# Side-chain replacements in a minibinder against a bacterial TPM domain protein

The target is a bacterial TPM domain-containing protein, possibly a single domain of a longer chain.

Target sequence: MAKDAFTEEEKKQIVNAIKEAEKNTSGEIQVHLENHCKEDVMDHAAHIFKTLKMHKTELRNGVLFYMAIKDHKFAILGDAGINNKVPEHFWDDIKEHMLSHFKNGDLTAGLSEGIKMAGEQLASHFPYQKDDENELPDEISFGKN

Starting minibinder, 66 residues: MEEEKEFDSFADAMDWLYSRYKGVVEAVQLPEKNKYRAYIFEDNGDYYVTIEKQDNGKYKLKLRKA

Folding the sequences together gives this model.
Amino acid sequence: MAKDAFTEEEKKQIVNAIKEAEKNTSGEIQVHLENHCKEDVMDHAAHIFKTLKMHKTELRNGVLFYMAIKDHKFAILGDAGINNKVPEHFWDDIKEHMLSHFKNGDLTAGLSEGIKMAGEQLASHFPYQKDDENELPDEISFGKN
Amino acid sequence: MEEEKEFDSFADAMDWLYSRYKGVVEAVQLPEKNKYRAYIFEDNGDYYVTIEKQDNGKYKLKLRKA
């Protein structure tokens, strides 16, 4: 099961990265982890994006990090609101930074760095306001088996 | 229903896509593919988008309703 690929400390590190990244922004970040993805990783991640209702933020500023751990498949999906504001190649830059950690076998550091990078852009373009609501949960989403 | 369009460049394909839809979800993936993917999630429907460079150097955009 995908939740068994990470220790409790590693899961806590990822959740804390999400909380820190969302602290200064109205943007929302989700991480979905599973072991296997037999289908096209992009189509599957898009299905997860919708199932988690990430397209339902008022500002369309949701970001999904998806990983099929044992199949070595990875996707980052950004909604329209953030896509209109991030620099050219921003998603590729996050991917390259995360990949450098994955090549060293450190999935937790890779996810945490990617989350931090996304959070910095979200804070820059969608600054937190005191009356903002947290629209999505800050927990890791795990696929079945 | 599937819709196809051909463009001289990737930028032209993306400009068309963003001119027509507001709910475009963009993505990157590993392993990388030679085919770009986007997804449209709007109140009036969901769409899957691919953009692929053709042998003639042009870009074919395919859009299908989910």

The target site combines an exposed strand, F74 to G78, with neighbouring loops and helices. The binder pairs its backbone with that strand and rests R37, Y39 and F41 against the helix bearing target M42, D43 and A46. All structures and binding outcomes here come from computation, and none has been measured. Every replacement is in the binder, and each candidate is compared with the running best, initially the starting design.

(1) V24I, R37F and F41G give a large predicted loss. No reliable pose emerges, but phenylalanine cannot reproduce R37's salt bridges to target D40 and D43, and glycine removes the ring that lay against target A46, F49, K50 and H55.

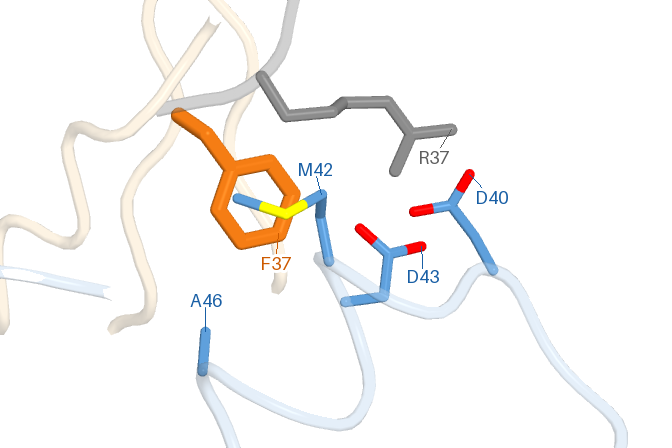
R37F beside target D40, M42, D43 and A46, with the old side chain gray, the new one orange and target residues blue. Only one of the repeated predictions is pictured each time, with dashes for its possible hydrogen bonds; the text goes by what most predictions agree on, which may be fewer bonds.

(2) With A27S, D43E and D46A, predicted affinity decreases sharply. The placement is uncertain. Serine may suit A27's nonpolar neighbours, target M42 and L77, poorly, while alanine forfeits D46's salt bridge to target K50.

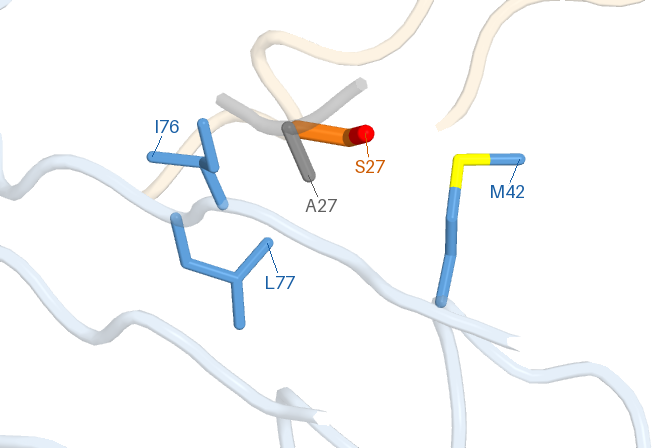
A27S with target M42, I76 and L77.

(3) Y18E, E32D and R37H are predicted to diminish binding. Histidine still touches target M42 but loses both arginine salt bridges, and the shorter D32 no longer pairs with target K95. Weaker charge pairing is a plausible cause, as position 18 makes little contact before or after.

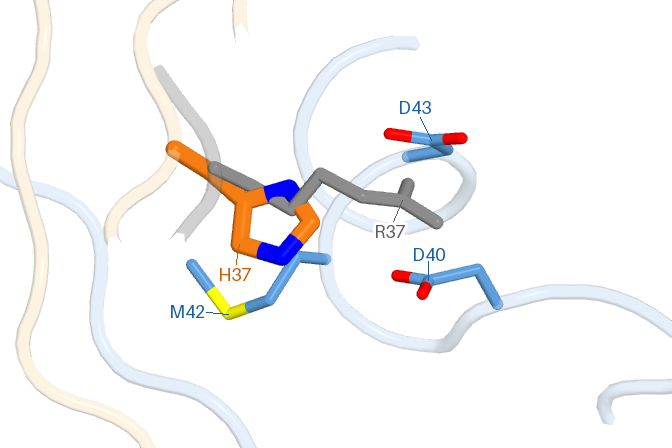
R37H with target D40, M42 and D43.

(4) Predicted affinity is lower with E26D, Q29I and F41L. D26 preserves its backbone hydrogen bond to target G78, but I29 loses target V41. Leucine covers less of the helix than F41 did, giving up target A46, F49 and a backbone bond to target R60.

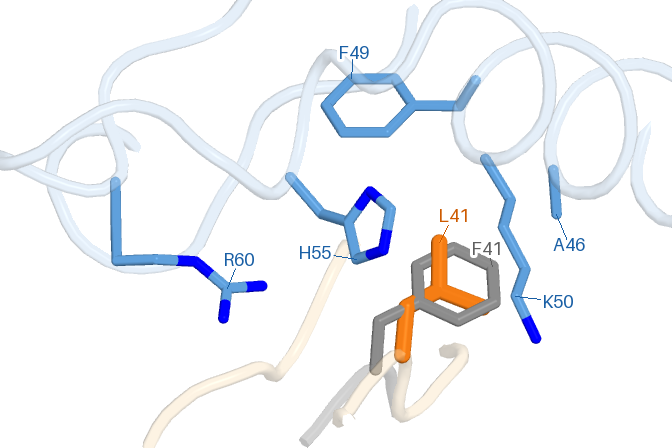
F41L with target A46, F49, K50, H55 and R60.

(5) V24K, P31L and Y39V bring a steep predicted loss. Although no dependable complex is modelled, valine lacks the reach and hydroxyl with which Y39 hydrogen-bonded to target M42 and D43, which probably contributes.

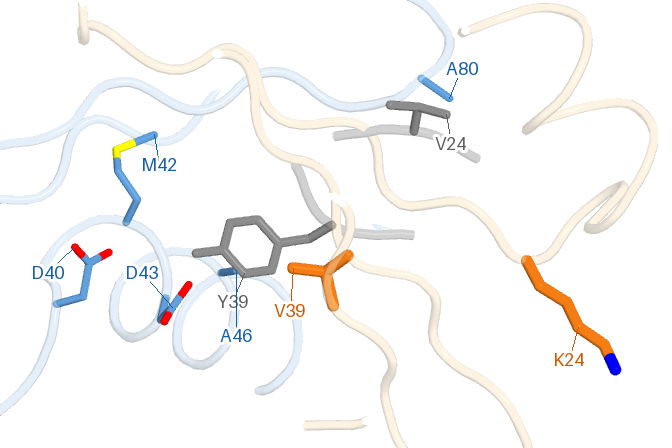
Y39V and V24K with target M42, D43, A46 and A80.

(6) For Q29Y, L30M and F41Y, predicted affinity decreases. Y41 gains a hydrogen bond to the backbone of target A46 but loses target F49 and R60. Y29 reaches target F74 and K95, while M30 abandons leucine's packing and its backbone bond to target F74, apparently a poor exchange.

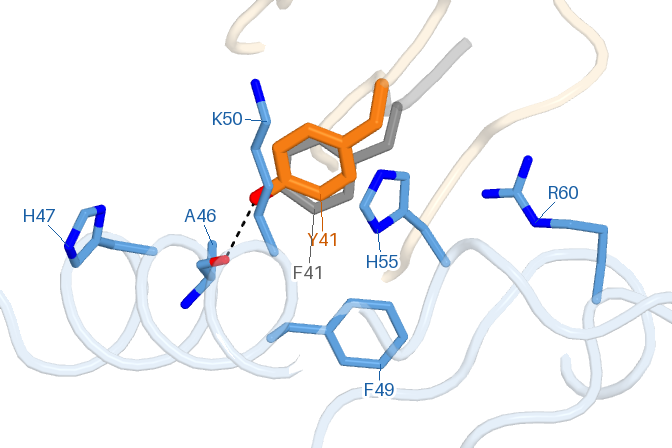
F41Y with target A46, F49, K50, H55 and R60.

(7) F10E, Q29D and R37Y make predicted affinity much lower. With no trustworthy pose, explanations are tentative: removing a positive charge and adding two negative ones may be unfavourable opposite target D40 and D43.

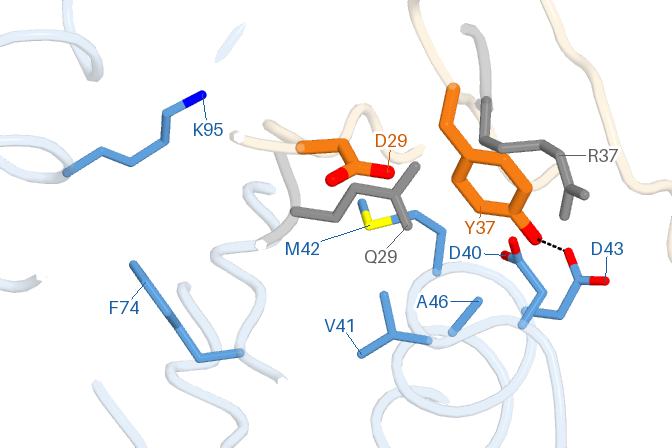
Q29D and R37Y with target D40, V41, M42 and D43.

(8) K22P, A27I and L63I are predicted to diminish binding greatly. The binder shifts, losing the backbone hydrogen bonds from G23 and V24 to target R60, A80 and N83. Isoleucine may be too bulky for alanine's place against target M42 and L77, or proline may distort the preceding loop.

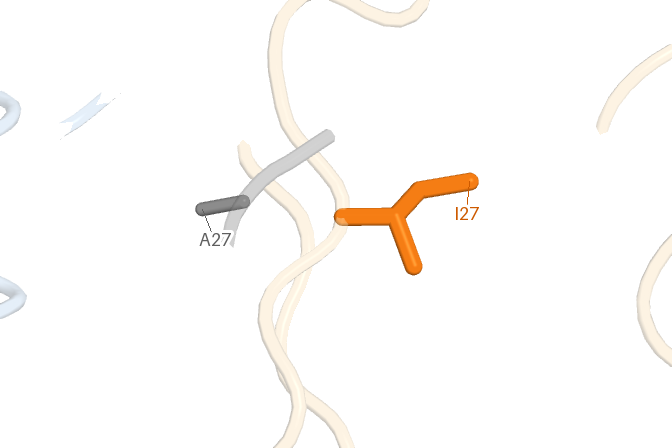
A27I, with the old binder laid onto the new pose and no target residue near enough to draw.

(9) A11Y, V25I and Q29N give a predicted gain and become the running best. I25 keeps valine's contacts with target F49, L77 and D79, perhaps filling the space better. N29 turns from target V41 and M42 to hydrogen-bond with the backbone of target F74 and I76, while L30 loses its own bond to that strand. Y11 only grazes target E88. The three contributions cannot be separated.

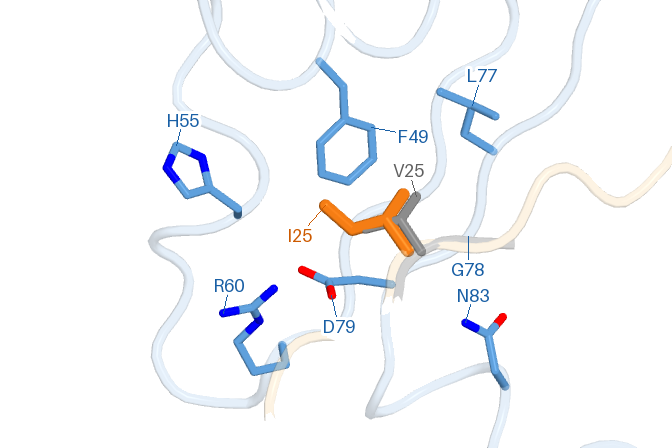
V25I with target F49, L77, G78 and D79.

(10) With Y18K, A27G and V28I, predicted affinity increases, and all three are carried forward. I28 retains the backbone bond to target I76 and extends its packing from target I76 and W91 to L77 and K95. Glycine makes only light contact and may let the strands settle together. K18 hydrogen-bonds to target N84, whereas tyrosine bonded to target N83.

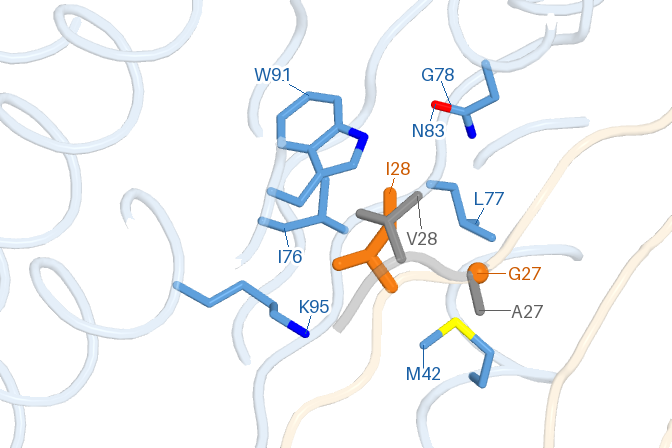
V28I and A27G with target M42, I76, L77, W91 and K95.

(11) E32P, Y39Q and F41M produce a large predicted loss. M41 keeps phenylalanine's contacts and adds others, and P32 removes a like charge near target D40. Suspicion therefore falls on Q39, which still bonds to target D43 but loses tyrosine's backbone-directed bonds and its packing against target M42 and L77.

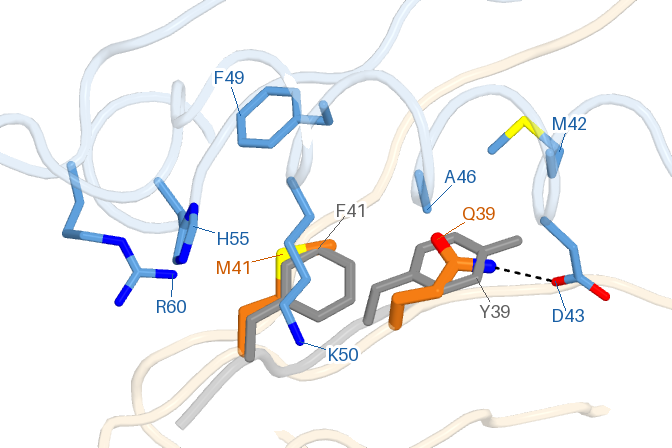
Y39Q and F41M with target M42, D43, A46, F49 and K50.

(12) Predicted affinity is far lower with I25L, R37A and D43E. No convincing pose is found. Alanine cannot form salt bridges to target D40 and D43, and leucine's different branching may fit less well against target F49 and L77.

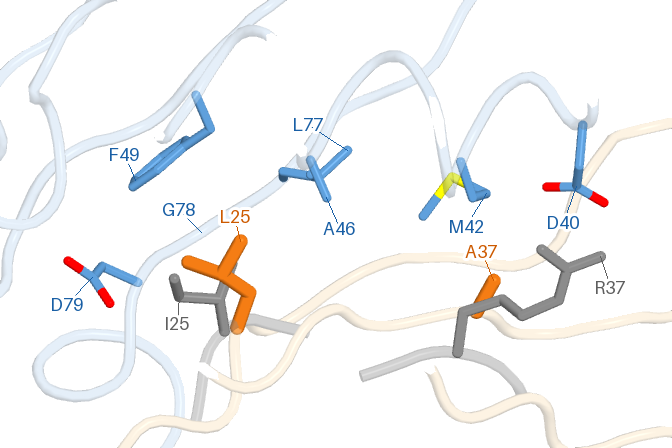
I25L and R37A with target D40, M42, F49 and L77.

(13) E26N, N29D and R37Y are predicted to diminish binding severely. The complex is too uncertain to read, but the arginine is again removed, and aspartate lacks the amide with which N29 can donate hydrogen bonds to the target strand.

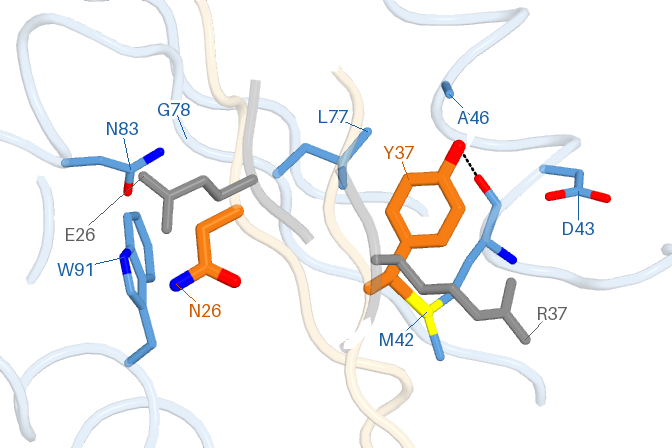
E26N and R37Y with target M42, D43, G78 and N83.

(14) With I28L, Y39R and R64Y, predicted affinity decreases greatly, and no pose is reliable. Arginine might seem suited to target D43, but it lacks Y39's ring for packing against target M42, A46 and L77. Leucine may also disturb the fit of I28 beside target W91.

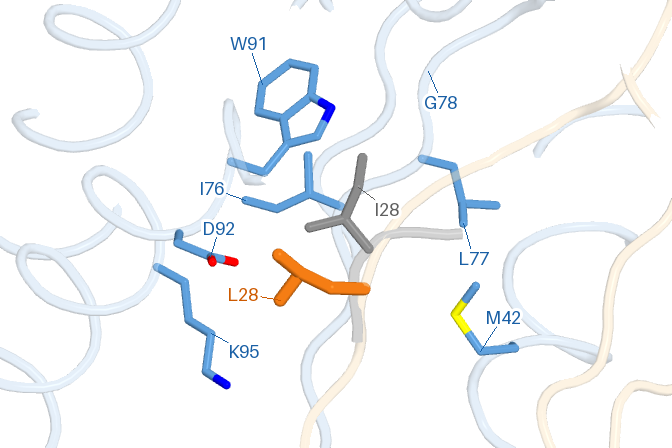
I28L with target I76, L77, W91 and K95.

(15) G23A, I25V and E26D yield a heavy predicted loss. V25 keeps the same partners, but A23 loses glycine's backbone bond to target R60, which K22 takes up. D26 hydrogen-bonds to target N83, while the backbone bonds from positions 26 and 28 to target G78 and I76 disappear, suggesting disrupted strand pairing.

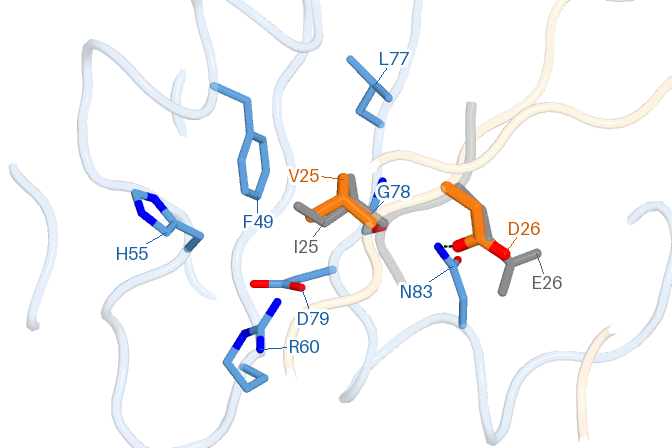
I25V and E26D with target F49, L77, G78 and N83.

(16) D15R alone is predicted to boost binding and joins the running best. Neither residue makes a steady target contact, so the contacts do not explain the result. An effect on the binder's helix or overall charge is possible.

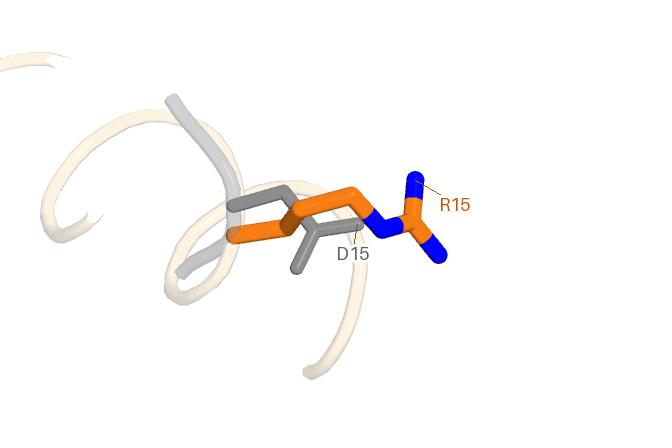
D15R, with no target residue near enough to draw.

(17) Predicted affinity is much lower with Y11H, N29K and D46Y. K29 gains a salt bridge to target D40 but gives up asparagine's bonds to the backbone of target F74 and I76. Y46 trades the salt bridge with target K50 for a hydrogen bond to target H55, and H11 stays clear of the target. The new interactions apparently do not compensate.

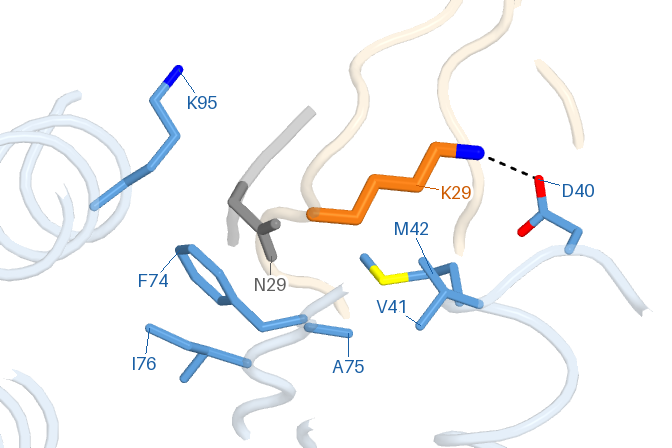
N29K with target D40, V41, M42, F74 and I76.

(18) Y39I, D46Y and Y48N lead to a large predicted loss. The binder cannot be placed with confidence. The replacements remove Y39's hydrogen-bonding hydroxyl, the charge paired with target K50, and the Y48 ring that rested on target D43, and any of these could matter.

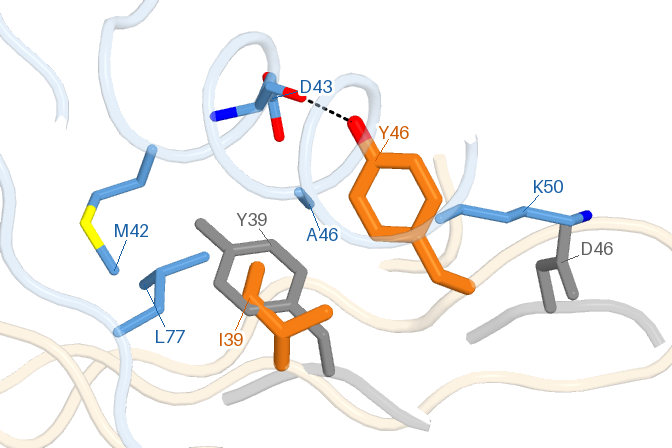
Y39I and D46Y with target M42, D43, A46 and K50.

The best design overall is candidate 16, carrying A11Y, D15R, Y18K, V25I, A27G, V28I and Q29N. Its predicted affinity is far higher than that of the starting design, and its interface is modelled with confidence.

Final sequence: MEEEKEFDSFYDAMRWLKSRYKGVIEGINLPEKNKYRAYIFEDNGDYYVTIEKQDNGKYKLKLRKA

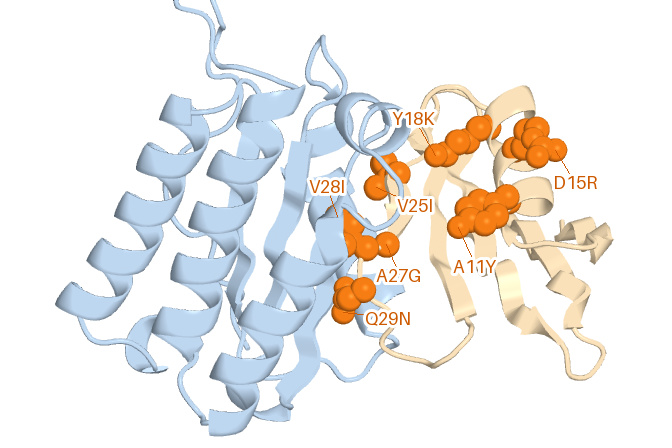
The final complex, with the target pale blue, the binder pale orange and side chains that differ from the start as orange spheres.

The predictions favor a binder whose positions 24, 26 and 28 pair through the backbone with target A80, G78 and I76. Along this segment they favor isoleucine at 25 against target F49 and L77, isoleucine at 28 against target I76 and W91, glycine at 23 and 27, and asparagine at 29 to bond with the target backbone. Glutamate stays at 26, and lysine at 18 reaches target N84.

Against the target helix, they favor arginine at 37 for target D40 and D43, tyrosine at 39 for both packing and hydrogen bonding, phenylalanine at 41 over target A46, K50 and H55, and aspartate at 46 for target K50. Away from the interface, arginine is preferred to aspartate at 15.

The changes to avoid are removing the charge at 37 or 46, replacing Y39 or F41, adding bulk at 27, and putting a charge at 29. Only D15R is tested alone, so the other preferences are inferences from replacements made in groups.